Substitutions in a minibinder against a Bacteroidales protein tyrosine phosphatase

The target was a protein tyrosine phosphatase from Bacteroidales, with this sequence: MCKVTNNKKRILFICLGNICRSPAAHAVMQHLVDERGCSNLYEIDSAGIGNWHVGQLPDKRMREHGRRRGYDLNHHARQFDARKDFAYFDLIVVMDEDNYRYITSQAADATARGKVVRMADYFTRHKDATCVPDPYYGGPEDFELALDLIEDGCEGLI

The starting design was a 63-residue minibinder: QSPAEIAYERFISAYEDYLKTGGHILVRKQALEQLALVEKFDSSELSPEVLERIREIKKELEQ

Predicted structure:
Amino acid sequence: MCKVTNNKKRILFICLGNICRSPAAHAVMQHLVDERGCSNLYEIDSAGIGNWHVGQLPDKRMREHGRRRGYDLNHHARQFDARKDFAYFDLIVVMDEDNYRYITSQAADATARGKVVRMADYFTRHKDATCVPDPYYGGPEDFELALDLIEDGCEGLI
Amino acid sequence: QSPAEIAYERFISAYEDYLKTGGHILVRKQALEQLALVEKFDSSELSPEVLERIREIKKELEQ
């Protein structure tokens, strides 16, 4: 069952480049809300800390791993904009501790800072995991692990 | 290709990205994380040329 009540819940997923973890989380969450018939209660987006992939589709490897699980990763990378994104989104979900420190450092006040949560805080099946590790420099097993953790976190978020 | 050689290639890729980003602090950290993975292997698993390259890059990243 969806946890949103009267208002559309706006969720922004963040990672370093917006080409692996956050666009995967974006696609997984969108798929999950669609599957449960509550896509009209959510607005899902993703962004990156860095700007060097802006405009690109997600990493080819993450797109292929996601496709095999039934996810379409079609988001074009964009950079996080602290002025607009803190105001617009209700929840800003980061993948690791470095993301958390960077994004919270950009928050203008405690209300904005309070919107930032870790994907790992929502894990229910991976109790020992504390983050979604960046698969970018890894191999296929790293992409599969990232998707396993992202699915767990997204299920906890909905 | 050996596990040590794979780790080295991943480290070099991360270092090249660090340079392309103009030395972004978070990309530097990723390169250092890849370096740590390379350093888990015994030095005999890599050529002297590769070991020297690793030392040069490590010096730059740690400045």
């Amino acid at each position: 069952m969806c946890k949103v009540t009267n208002n559309k819940k706006r969720i922004l997923f963040i990672c370093l480049g917006n080409i692996c973890r956050s666009p995967a989380a974006h696609a997984v969450m969108q798929h999950l809300v669609d599957e449960r018939g509550c896509s009209n209660l959510y607005e899902i987006d993703s962004a990156g800390i860095g700007n060097w992939h802006v405009g690109q589709l997600p990493d080819k490897r993450m797109r292929e791993h996601g496709r095999r699980r039934g996810y379409d990763l079609n988001h074009h990378a964009r950079q996080f904009d602290a002025r607009k994104d803190f105001a617009y989104f209700d929840l800003i979900v980061v993948m690791d501790e470095d993301n958390y420190r960077y994004i919270t450092s950009q928050a203008a006040d405690a209300t904005a800072r309070g919107k930032v949560v870790r994907m790992a805080d929502y894990f229910t099946r991976h109790k020992d995991a504390t983050c979604v590790p960046d698969p970018y420099y890894g191999g296929p097993e790293d992409f599969e692990l990232a998707l396993d953790l992202i699915e767990d976190g997204c299920e906890g978020l909905i | 290709q050996s596990p040590a050689e794979i780790a080295y290639e991943r480290f070099i890729s991360a270092y090249e990205d660090y340079l392309k980003t103009g030395g972004h602090i978070l990309v530097r950290k990723q390169a250092l994380e890849q370096l740590a993975l390379v350093e888990k292997f015994d030095s005999s698993e890599l050529s002297p040329e590769v070991l020297e390259r690793i030392r040069e890059i490590k010096k730059e990243l740690e400045q």

All structures and binding effects described here were computed, and none was measured.

The site consisted mostly of target loops. The binder's first helix lay against target Y137, its second reached target L16, I49, D98, Y102, D134 and Y137, and the turn between them met target W52. Each substitution was made on the current lead, initially the starting design.

Design 1. Following H24K, the complex showed severely impaired predicted binding. Binder H24, in the loop between the helices, had rested against target W52, whereas the lysine variant could not be placed reliably. A flat ring may suit that tryptophan better than a flexible, charged chain.

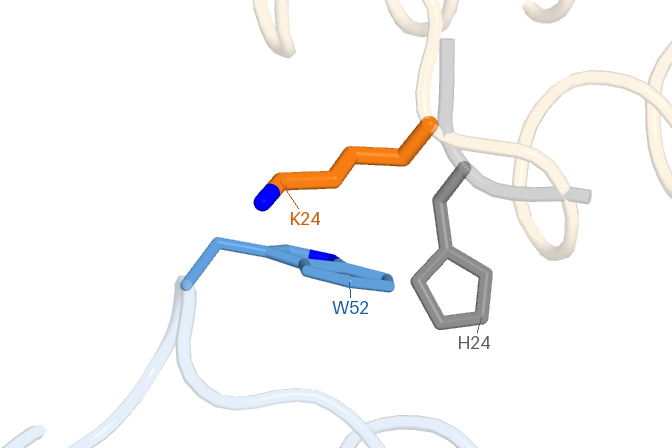
H24K beside target W52, with the old side chain gray, the new one orange and target residues blue, as in all the close-ups. Each close-up shows one of several predicted models, with close polar atoms joined by dashes; some don't hold up in repeat predictions, and the text doesn't count them.

Design 2. With K29N, the binder was expected to bind more tightly. On helix 2, lysine had formed a salt bridge with target D98 but also sat near the positive target R101. Asparagine stayed against D98 and hydrogen-bonded to it, probably keeping a useful polar contact without the repulsion. This became the current lead.

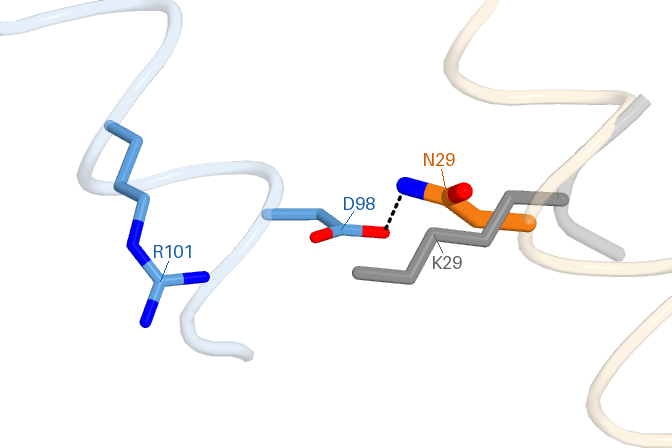
K29N with target D98 and R101.

Design 3. With L26Y, modelled binding came out weaker than for the current lead. In the lead, this helix 2 leucine touched target L16, I49, D98 and Y102. Tyrosine kept only the last two, suggesting that its rigid ring could not settle against the aliphatic part of the patch.

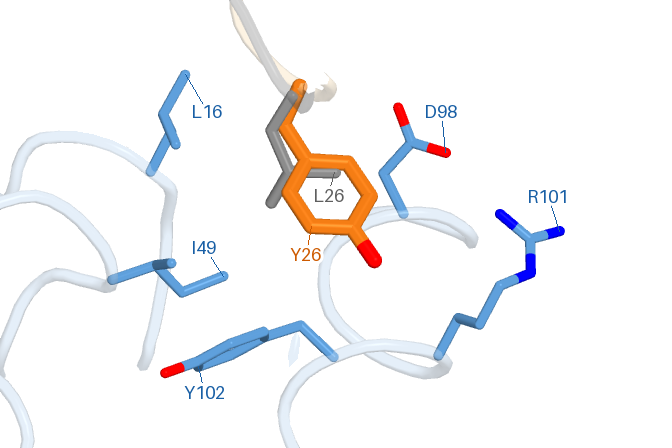
L26Y with target L16, I49, D98, R101 and Y102.

Design 4. For N29D, the computed effect on binding was strongly negative. Asparagine's hydrogen bond and packing with target D98 gave way to two neighboring negative charges. Since these side chains are nearly the same shape, the likely cause was trading a hydrogen-bond donor for a repelling carboxylate.

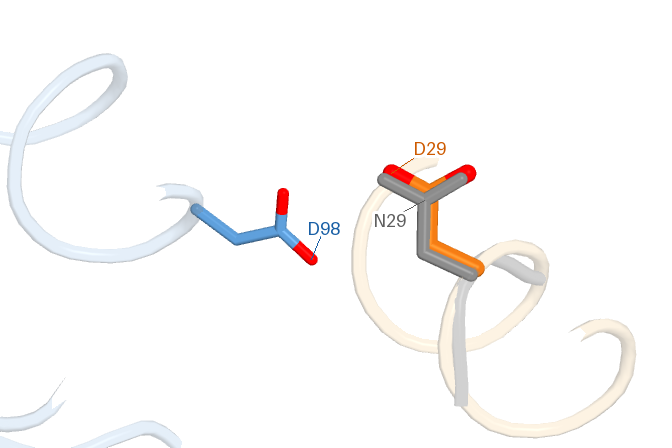
N29D with target D98.

Design 5. Following A14L, predicted binding fell sharply. Leucine on helix 1 still touched target Y137, as alanine had, but binder Q30 lost its packing against target L16 and Y137, and binder Q34 also lost Y137. The added bulk seemed to displace its neighbors from the target.

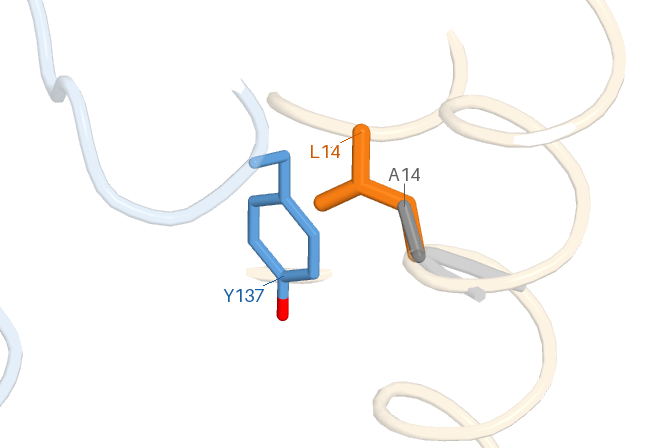
A14L with target Y137.

Design 6. With L26Q, the binder was expected to bind far less tightly. Glutamine retained target L16 and D98 and gained a hydrogen bond to the D98 backbone, but lost I49 and Y102. One polar bond was apparently poor compensation for leucine's coverage of a largely hydrophobic surface.

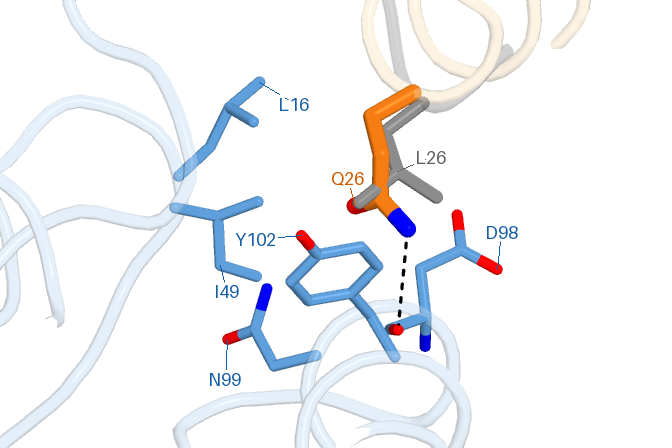
L26Q with target L16, I49, D98, N99 and Y102.

Design 7. With R10L, modelled binding came out much weaker than for the current lead. From helix 1, arginine had hydrogen-bonded to the backbone of target Y137 and lain along Y137 and G138. Leucine only grazed Y137, and binder S13 and D17 lost their packing against it too. The arginine may therefore have steadied the whole helix on this loop.

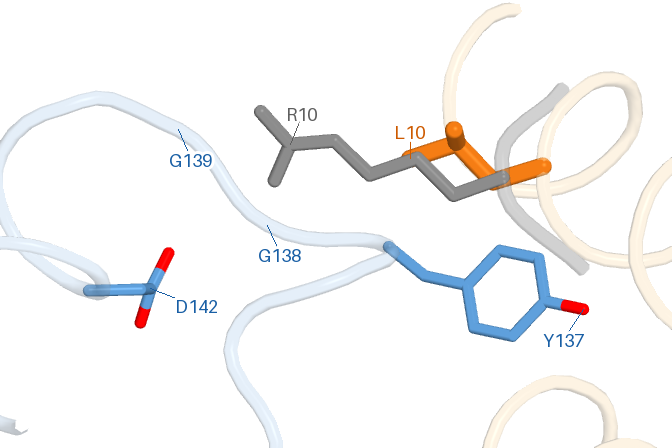
R10L with target Y137, G138, G139 and D142.

Design 8. The computed effect of Q34E was unfavorable for binding. Both side chains lay against target Y137 from helix 2, so the contacts did not explain the loss. A negative charge may simply be less welcome than an amide on this rather acidic surface.

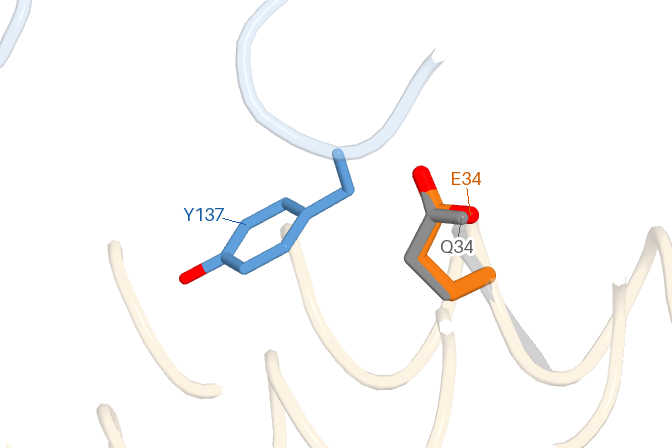
Q34E with target Y137.

Design 9. Following R10Y, predicted binding was greatly impaired. The model found no dependable placement for the variant, leaving nothing to compare with arginine's hold on target Y137 and G138. A stiff, uncharged ring was presumably a poor stand-in for a long, flexible hydrogen-bond donor.

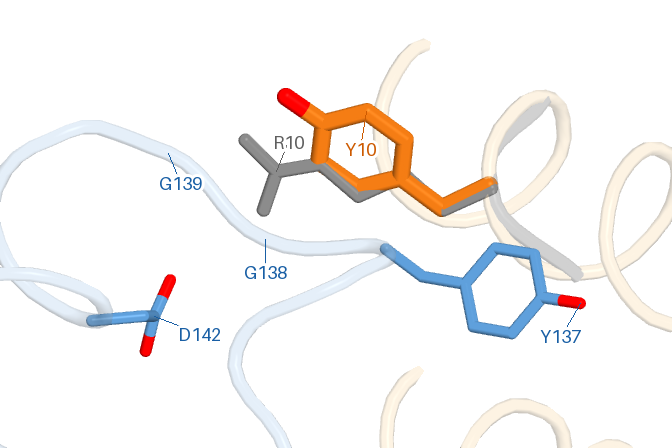
R10Y, laid onto the earlier design's pose, with target Y137, G138, G139 and D142.

Design 10. With R10Q, the binder was expected to bind much less tightly. Glutamine preserved both the backbone hydrogen bond and the packing with target Y137, yet lost G138. That bond alone was therefore insufficient. Taken together, the three replacements suggested a need for arginine's reach, its positive charge, or both.

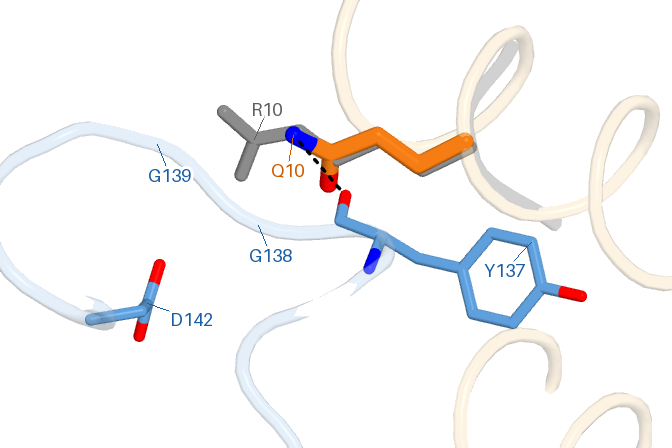
R10Q with target Y137, G138, G139 and D142.

Design 11. With L26M, modelled binding came out about equal to that of the current lead. Methionine touched target L16, I49, D98 and Y102, just as leucine had, consistent with this patch accepting a nonaromatic, hydrophobic chain. Binder E33 no longer sat close to the like-charged target D98, but no clear gain followed. The lead kept leucine.

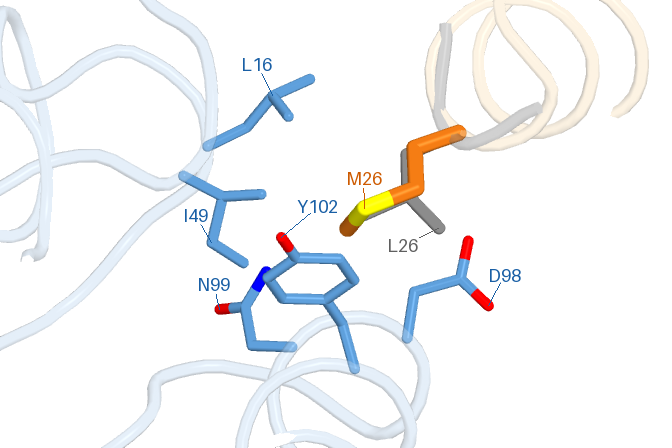
L26M with target L16, I49, D98, N99 and Y102.

Design 12. For D17V, the computed effect on binding was negative. Aspartate on helix 1 had both touched target Y137 and hydrogen-bonded to it. Valine kept the contact but has no polar side-chain atom to make the bond, which probably accounted for the decline.

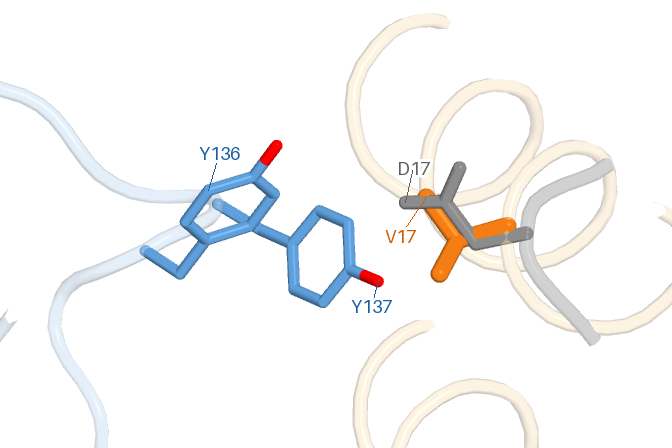
D17V with target Y136 and Y137.

Design 13. Following D17E, the complex showed reduced predicted binding. Glutamate kept the charge and touched target Y136 as well as Y137, but it too lost the hydrogen bond. The extra methylene apparently put the carboxylate out of position, and broader contact did not make up for it.

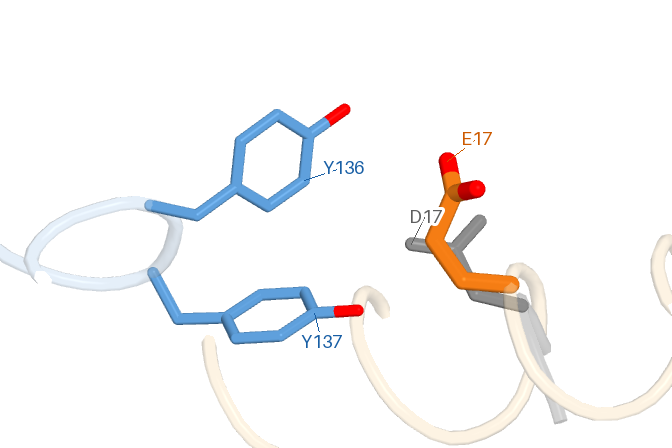
D17E with target Y136 and Y137.

Design 14. With Q30K, the binder was expected to bind more tightly. Glutamine on helix 2 had touched target L16 and Y137 and hydrogen-bonded to D134. Lysine gave up Y137, lay against L16 and D134, and formed salt bridges with both target D96 and D134. Those two acids seemed to outweigh the nearby positive charge of target R21. This design, carrying K29N and Q30K, became the current lead.

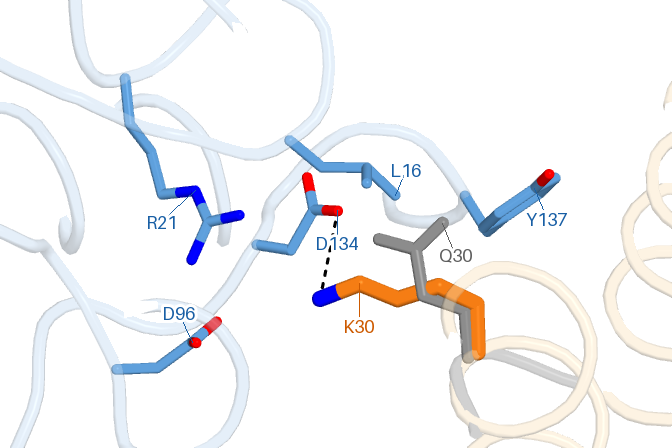
Q30K with target L16, R21, D96, D134 and Y137.

Design 15. With V27Y, modelled binding came out far weaker than for the current lead. Valine on helix 2 had rested against target W52, and tyrosine kept that contact while adding target L16. The contacts alone did not account for the drop, though the large ring may have crowded a snug space.

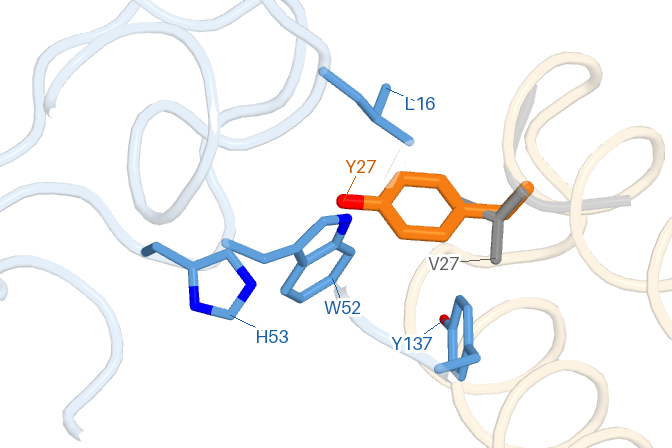
V27Y with target L16, W52, H53 and Y137.

Design 16. The computed effect of K59A on binding was essentially flat. Neither lysine nor alanine at this helix 3 position made any lasting contact with the target, so there was little at the interface to change. The substitution was not carried forward.

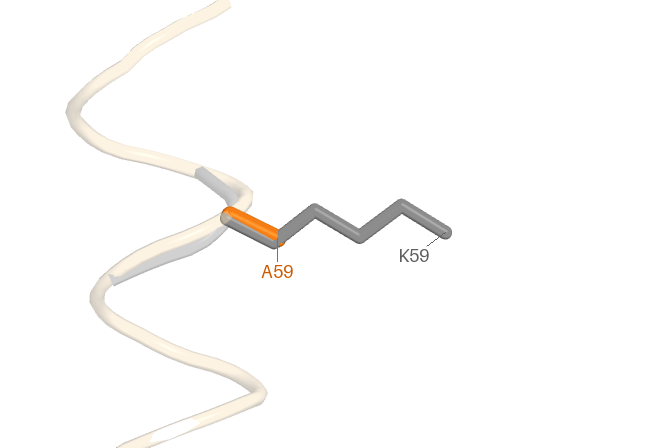
K59A, with no target residue close enough to be drawn.

Design 17. Following A14K, predicted binding deteriorated badly. Alanine had sat against target Y137, while the lysine variant yielded no trustworthy bound structure. As with leucine earlier, the simplest inference was that this position lacked room for a large side chain.

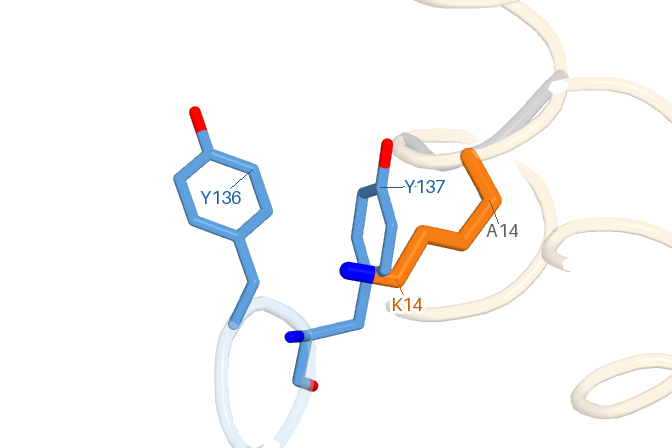
A14K, laid onto the earlier design's pose, with target Y136 and Y137.

Design 18. With S13A, the binder was expected to bind about as tightly as the current lead. Serine and alanine both touched target Y137 from helix 1, so the hydroxyl seemed to contribute little. The lead kept serine.

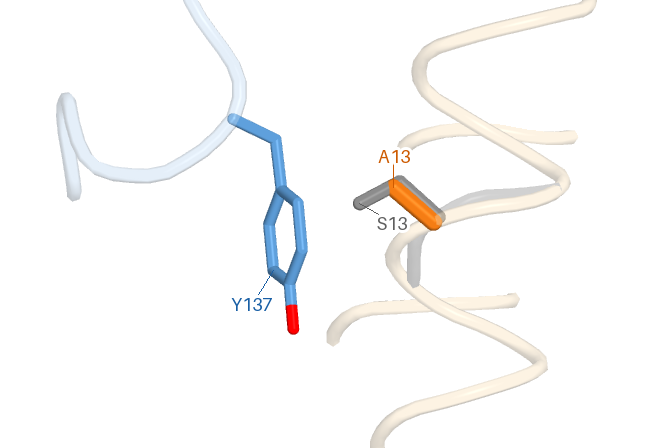
S13A with target Y137.

The best design overall was design 14, with K29N and Q30K. It had a confidently modelled interface and was predicted to bind far better than the start. Its sequence was: QSPAEIAYERFISAYEDYLKTGGHILVRNKALEQLALVEKFDSSELSPEVLERIREIKKELEQ

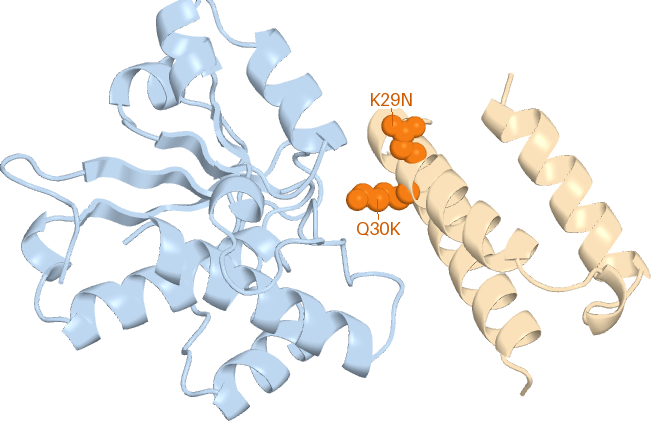
The whole final complex, with the target pale blue, the binder pale orange and the side chains that differ from the start as orange spheres.

So what did this target want from a binder? Around target Y137, the predictions favored arginine at binder position 10 to reach the loop backbone, a small alanine at 14, a hydrogen-bonding aspartate at 17 and neutral glutamine at 34, with either serine or alanine at 13. Against target W52, they favored histidine at binder position 24 and compact valine at 27. The patch formed by target L16, I49 and Y102 suited leucine or methionine at 26.

Among the target's acids, the preferred charge depended on the surroundings. Neutral asparagine did best at binder position 29, where target D98 had R101 nearby, while lysine did best at 30, where it could pair with both target D96 and D134. The predictions argued against replacing binder R10 or H24, adding bulk at 14 or 27, placing a ring or an amide at 26, losing the hydrogen bond at 17, and introducing negative charge at 29 or 34.